# Antibody contacts on a DUF2188 domain

The target was a DUF2188 domain-containing protein from Methylocystaceae. Its site posed two chemical problems side by side: strands bearing aliphatic side chains that needed covering, and an acidic loop whose carboxylates and backbone needed either polar partners or access to water. All structures and changes in binding described here were computed, and none was checked by experiment.

Target sequence: MATETIHIFQAWSAGKGNRLRAEAPIRFKSAAEAKGRAERGAEKFAGVVAISQVVDVDTGEVDENATVLFRAGRTPAEFGE

Starting antibody Fv: VH: QVQLQQSGADLVRPGASVKLSCTASGFTPNIYFMHWVKQRPEQGLEWIGRILRNLGIIKYAPKFQDKATLTADTSSNTAYLQLSSLTSEDTAVYYCGRQDKYISWGQGTTLTVSS VL: DIVMTQSQKLMSTSVGDRVSITCKASQIIGNRLAWYQQKPGQSPKPLIYLASNRVTGVPDRFTGSGSGTDFTLTINNVQSDDLADYFCLQNFNAYMTFGAGTKLELK

Predicted starting complex, target first:
Amino acid sequence: MATETIHIFQAWSAGKGNRLRAEAPIRFKSAAEAKGRAERGAEKFAGVVAISQVVDVDTGEVDENATVLFRAGRTPAEFGE
Amino acid sequence: QVQLQQSGADLVRPGASVKLSCTASGFTPNIYFMHWVKQRPEQGLEWIGRILRNLGIIKYAPKFQDKATLTADTSSNTAYLQLSSLTSEDTAVYYCGRQDKYISWGQGTTLTVSS
Amino acid sequence: DIVMTQSQKLMSTSVGDRVSITCKASQIIGNRLAWYQQKPGQSPKPLIYLASNRVTGVPDRFTGSGSGTDFTLTINNVQSDDLADYFCLQNFNAYMTFGAGTKLELK
Repeated sequence: MATETIHIFQAWSAGKGNRLRAEAPIRFKSAAEAKGRAERGAEKFAGVVAISQVVDVDTGEVDENATVLFRAGRTPAEFGE
Repeated sequence: QVQLQQSGADLVRPGASVKLSCTASGFTPNIYFMHWVKQRPEQGLEWIGRILRNLGIIKYAPKFQDKATLTADTSSNTAYLQLSSLTSEDTAVYYCGRQDKYISWGQGTTLTVSS
Repeated sequence: DIVMTQSQKLMSTSVGDRVSITCKASQIIGNRLAWYQQKPGQSPKPLIYLASNRVTGVPDRFTGSGSGTDFTLTINNVQSDDLADYFCLQNFNAYMTFGAGTKLELK
């Protein structure tokens, strides 16, 4: 078992028909870095989120209960809408 | 259950490269590993590697480190397997699979490398 | 590499029988073993994960057992729809490997 915590900034842009288009996520070494990136990006995208998530890099198992570090704007419902 | 739609069958010449795709529908933006495997009748199933959505968490089986490149496009929910320097040994059915508690596989893509 | 060995390549059975398909790992893998069913022309379908947990929708006549190196898929009351290849896979470390499969056929 080899669990790692990963910290991610995810953004969405407005797509056709009011749909959200996911931007490429960016991984950071720390929760603070991911959170700061999302805070700085909040006005540039339709929506942003920063999360921390536990992953088992040996088995590929991912903890479904991600920690939301920051969220703003239009994001998919699974990020705590 | 997750639906995975793989690109259609492909016929390519030796020495070429090919890029196979695997598009997820019905996904939420949860983070999952996407696996790729190769199946040939006499060789069985072989794991190629896995990728966590273009986040730099990629593992390759040693046999495929110089053959395969895994990438992903999160905006289209699509994972890609690129195979380089194709030979007849690359003729196979290729599956992508999303790992949750277990792996659910796509329908497969038949690749034929014909001299 | 962790080698997964399925010693029986072909098993013949009758409807209503109980069959056991074995898989042996070349090292201890705990319970990090899954079983898959594959019919010709179809993708593999998951049956069992973590050695003994049945995937939702899989009939309870399919059971998985074992830990460490020796694992068994047991099919009770075999039905004609169960005729398929069965293979194990391990995900103990980052390098998944597969058994060569056991084909189940009627008499």

The prefixes H: and L: mark the antibody's heavy and light chains, each numbered sequentially, and unprefixed residues belong to the target. Each candidate was built on and compared with the reference, the best design up to that point.

## The light chain and the acidic loop

The first candidate, L:N91→M, replaced a CDR-L3 asparagine that rested against T59. The mutation was predicted to be neutral, and the reference was unchanged. No reliable pose emerged, so the methionine's contacts could not be judged.

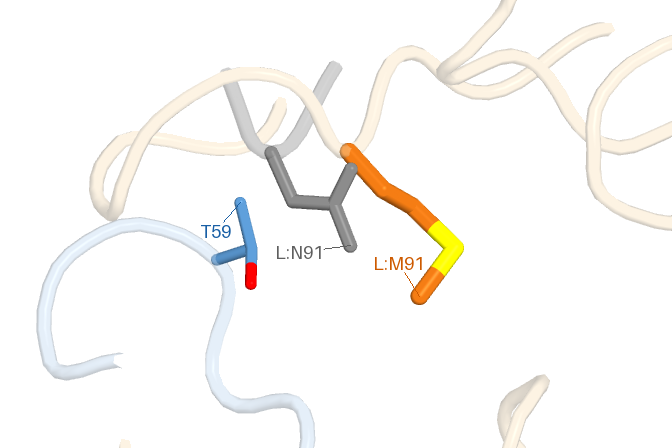
L:N91→M near T59, with the old side chain in gray, the new one in orange and the target in blue. Throughout, dashed lines are the polar contacts of just the one model drawn; the text follows the consensus of the predictions, so the two can differ.

In CDR-L1, L:R32→Y removed an arginine that lay against T59 and formed a salt bridge with E61. The predicted effect was positive, and this candidate became the reference. The tyrosine packed against both residues and hydrogen-bonded to E61. A fairly rigid ring with a hydroxyl may have suited this loop better than a flexible, charged side chain.

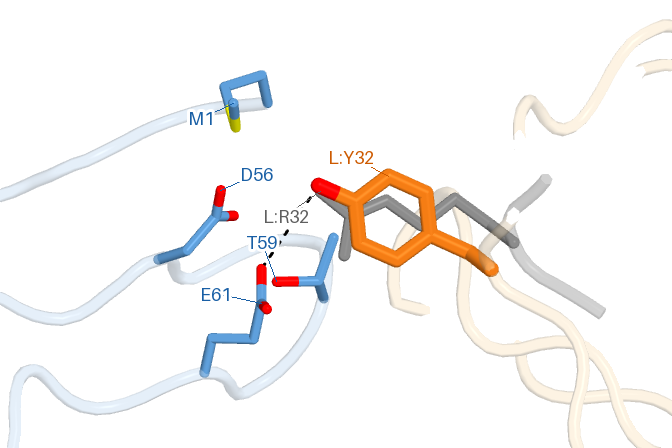
L:R32→Y with target residues M1, D56, T59 and E61.

L:N91→H returned to the CDR-L3 asparagine, which now hydrogen-bonded to the T59 backbone. Histidine was predicted to stabilize the complex and was carried forward. It made the same hydrogen bond, so the contacts did not explain the gain, although its ring may have offered a broader surface to the loop.

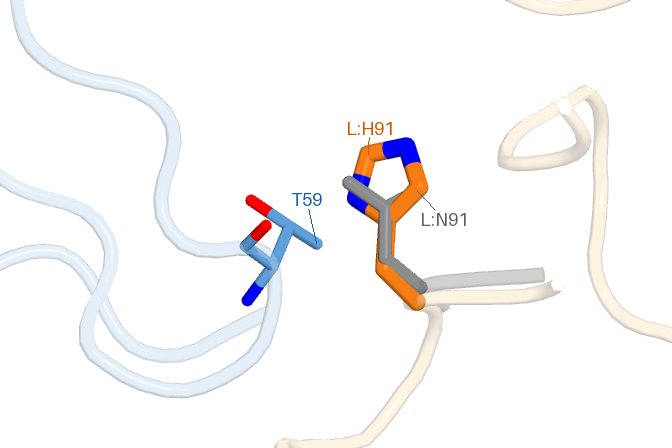
L:N91→H beside target residue T59.

## CDR-H1 and the target's strands

H:I31→V shortened a side chain that packed on I6, I8 and Q53, at a position whose backbone also hydrogen-bonded to Q53. No appreciable change in binding was predicted, and isoleucine stayed. Valine gave up I6 but kept I8 and both interactions with Q53, which was apparently enough in this pose.

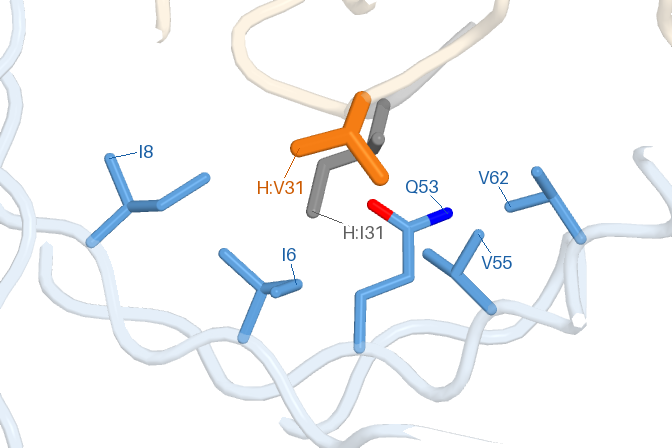
H:I31→V among I6, I8, Q53, V55 and V62.

H:T28→S took a methyl group from a threonine that only grazed E78. This was predicted to be strongly deleterious. The candidate could not be placed on the target with confidence, and so marginal a contact did not account for the loss. Threonine may have helped to shape CDR-H1.

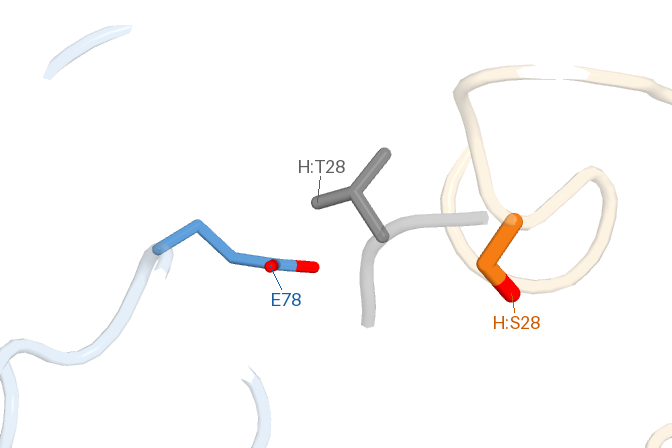
H:T28→S near E78, with the variant superposed on the reference pose.

H:N30→G deleted a side chain that made only glancing contact with Q53. The predicted effect was negative. Glycine lay loosely near I51, Q53 and F79. Elsewhere, H:I31 reached V55 and H:N54 reached P25, while H:R53 lost a hydrogen bond to Q10. Added flexibility may have unsettled the loop.

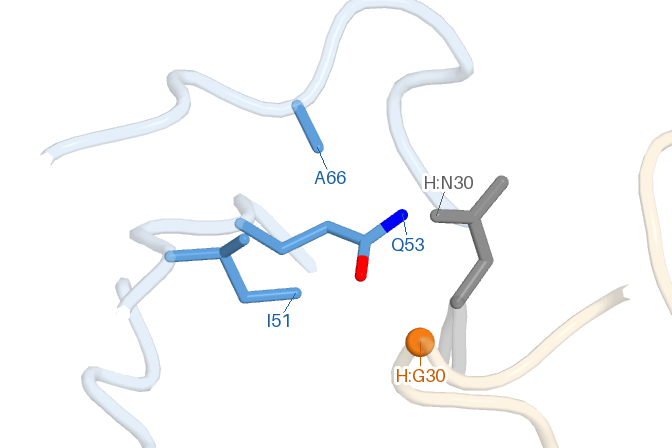
H:N30→G with target residues I51, Q53 and A66.

## CDR-H2 and CDR-H1 across the strand face

H:N54→M altered a CDR-H2 residue that had no persistent contact with the target. It was predicted to be beneficial and became the new reference. In a shifted pose, methionine packed on I8, P25 and R27, and its backbone hydrogen-bonded to R27. A long, flexible, nonpolar side chain plausibly suited this largely hydrophobic patch.

The shift also brought H:Y32 onto V62, H:L52 onto V55, and H:R50 into a hydrogen bond with the D58 backbone. These gains seemed to outweigh the loss of contacts between H:P29 and F79, H:R53 and Q10, and H:L55 and P25.

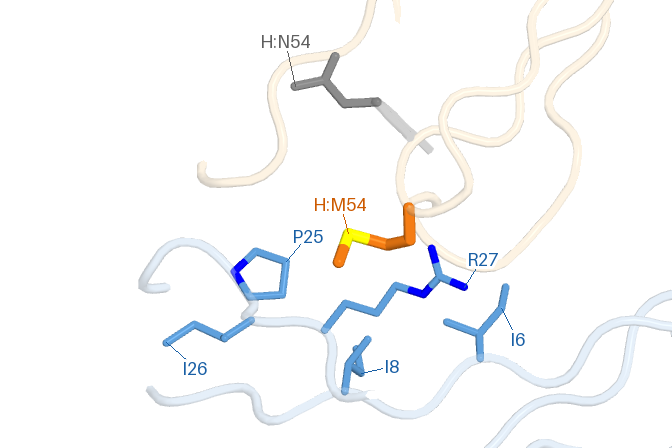
H:N54→M near I6, I8, P25, I26 and R27, with the earlier binder superposed on the new pose.

H:I31→V was then tried on this reference, where isoleucine still touched I6, I8 and Q53 and kept its backbone bond to Q53. This time valine was predicted to destabilize the complex. It held I6 and I8 but lost both interactions with Q53. Taken together, the two valine candidates suggested that the shorter side chain was tolerable only while Q53 remained engaged.

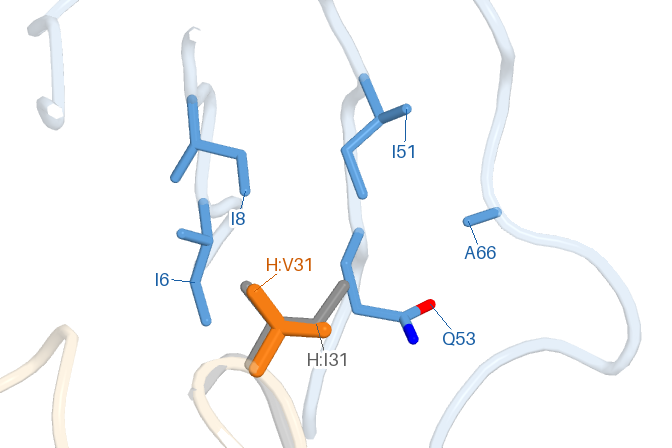
H:I31→V among I6, I8, I51, Q53 and A66.

H:F33→Y added a hydroxyl to a ring that sat on V55, V57 and G60. The mutation was predicted to be deleterious. Tyrosine hydrogen-bonded to the V57 backbone and still covered V57 and G60, but it left V55. H:K101 gained a salt bridge to E64, while L:A94 lost a backbone hydrogen bond with D58. Accommodating the hydroxyl probably cost more than the new polar contacts returned.

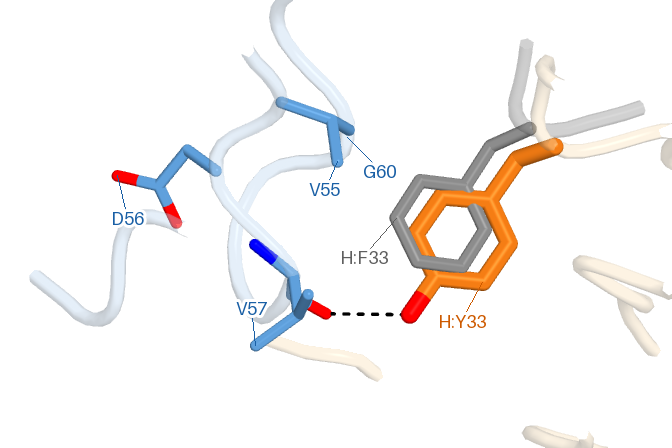
H:F33→Y beside V55, D56, V57 and G60.

H:P29→G replaced a CDR-H1 proline that no longer touched the target consistently. A large negative effect was predicted. Glycine just brushed I8, and the binder moved, with H:F27 meeting P76 but H:Y32 leaving V62 and both H:F33 and H:L52 leaving V55. Proline had probably restrained the loop so that its neighbors could pack.

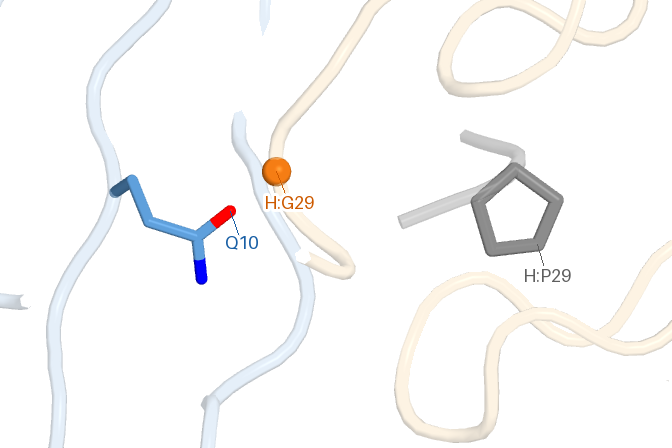
H:P29→G near Q10, with the reference binder superposed on the new pose.

Back in CDR-H2, H:L55→V trimmed a leucine that packed on E4 and I6. Valine was predicted to destabilize the complex severely. It contacted I6 and R27 in an altered pose that lacked the H:Y32–V62, H:L52–V55 and H:R50–D58 interactions. The shorter, β-branched side chain may have been unable to seat the loop as leucine did.

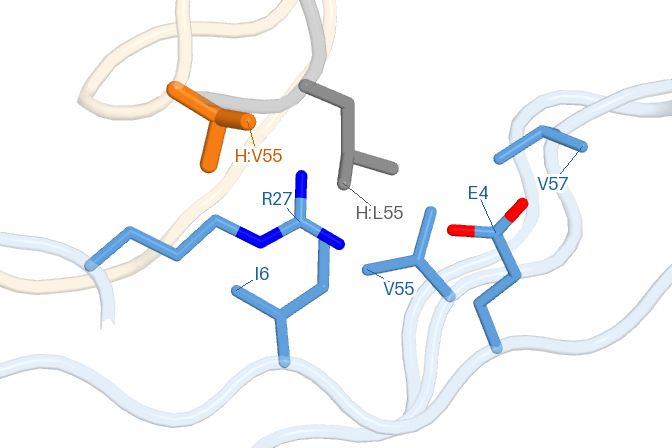
H:L55→V with E4, I6, R27, V55 and V57.

H:F27→Q exchanged a CDR-H1 phenylalanine, in marginal contact with E78, for a polar amide. The predicted effect was strongly negative. Glutamine found no steady partner on the target, and the pose changed. H:R53 gained a salt bridge to E78, but the H:Y32–V62, H:F33–V57 and H:R50–D58 contacts disappeared. Phenylalanine at this position often packs into the antibody itself, so the loop may have lost internal support.

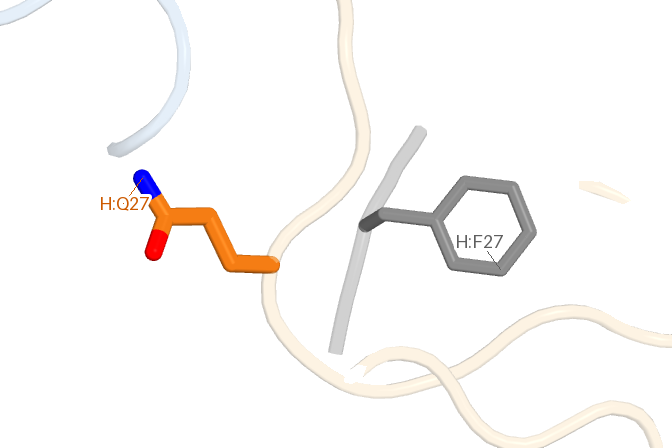
H:F27→Q, with the reference binder superposed on the new pose and no target residue close enough to draw.

H:Y32→Q removed an aromatic ring that lay on Q53 and V62. This was predicted to be highly deleterious. Glutamine made no lasting target contact, and as the binder shifted, H:L52 left V55 and the H:R50–D58 and H:M54–R27 hydrogen bonds broke. The ring had probably steadied the pose with a flat surface that glutamine could not supply.

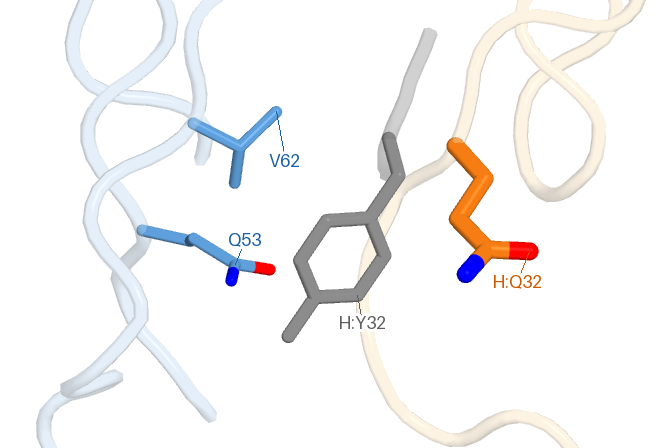
H:Y32→Q beside Q53 and V62.

H:N30→V put a branched, nonpolar side chain in place of an asparagine that by now had no stable target contact. The complex was predicted to be greatly destabilized. Valine barely reached Q53, and despite new peripheral packing on P76 and E78, the H:Y32–V62, H:L52–V55 and H:M54–R27 backbone interactions were lost. Since glycine had also fared poorly, asparagine may have supported a particular loop conformation.

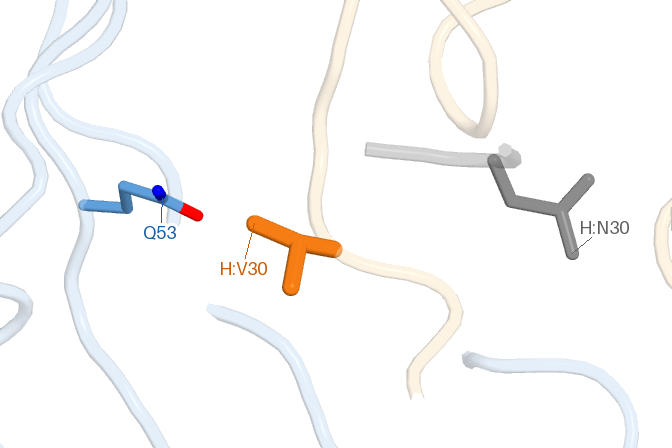
H:N30→V near Q53, with the reference binder superposed on the new pose.

H:L55→R introduced a positive charge where leucine covered E4 and I6. Its predicted effect was a large loss of binding. Arginine formed a salt bridge with E4 and packed on I6 and R27, but this placed it close to the like charge of R27. The pose moved, separating H:Y32 from V62, H:I57 from V57 and L:L50 from E61. Repulsion may have contributed, though the valine result suggested that leucine's shape mattered too.

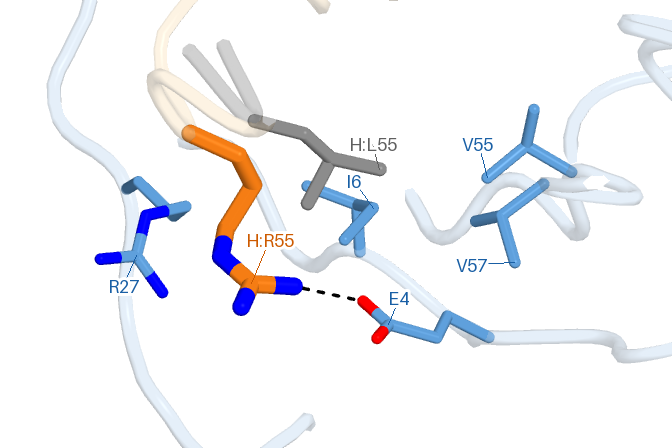
H:L55→R with E4, I6, R27, V55 and V57.

## The interface as a whole

The best design carried L:R32→Y / L:N91→H / H:N54→M. It was predicted to bind far better than the starting antibody, and its interface was modelled with moderate confidence.

Final antibody Fv: VH: QVQLQQSGADLVRPGASVKLSCTASGFTPNIYFMHWVKQRPEQGLEWIGRILRMLGIIKYAPKFQDKATLTADTSSNTAYLQLSSLTSEDTAVYYCGRQDKYISWGQGTTLTVSS VL: DIVMTQSQKLMSTSVGDRVSITCKASQIIGNYLAWYQQKPGQSPKPLIYLASNRVTGVPDRFTGSGSGTDFTLTINNVQSDDLADYFCLQHFNAYMTFGAGTKLELK

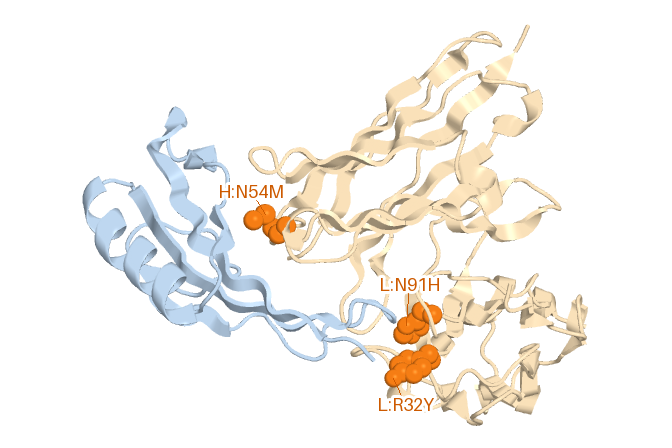
The final complex, with the target in pale blue, the binder in pale orange and the mutated side chains as orange spheres.

On the strands, the predictions favored well-fitted hydrophobic side chains: methionine at H:54 over I8, P25 and R27, leucine at H:55 over E4 and I6, and isoleucine at H:31 over I6, I8 and Q53. They also favored aromatic rings, with H:Y32 on Q53 and V62 and H:F33 on V55, V57 and G60.

At the acidic loop, they favored polar rings, with L:Y32 and L:H91 both lying against E61 and contacting T59. The loop's backbone was held by hydrogen bonds from L:H91 and from H:R50, H:Q99 and L:A94, the last three of which were never varied.

The predictions argued against shortening H:I31 or H:L55, adding a hydroxyl to H:F33, or placing a positive charge beside R27. They also favored leaving H:F27 through H:N30 intact, even though those residues hardly touched the target. No new salt bridge made up for disturbed packing on the strands in these models.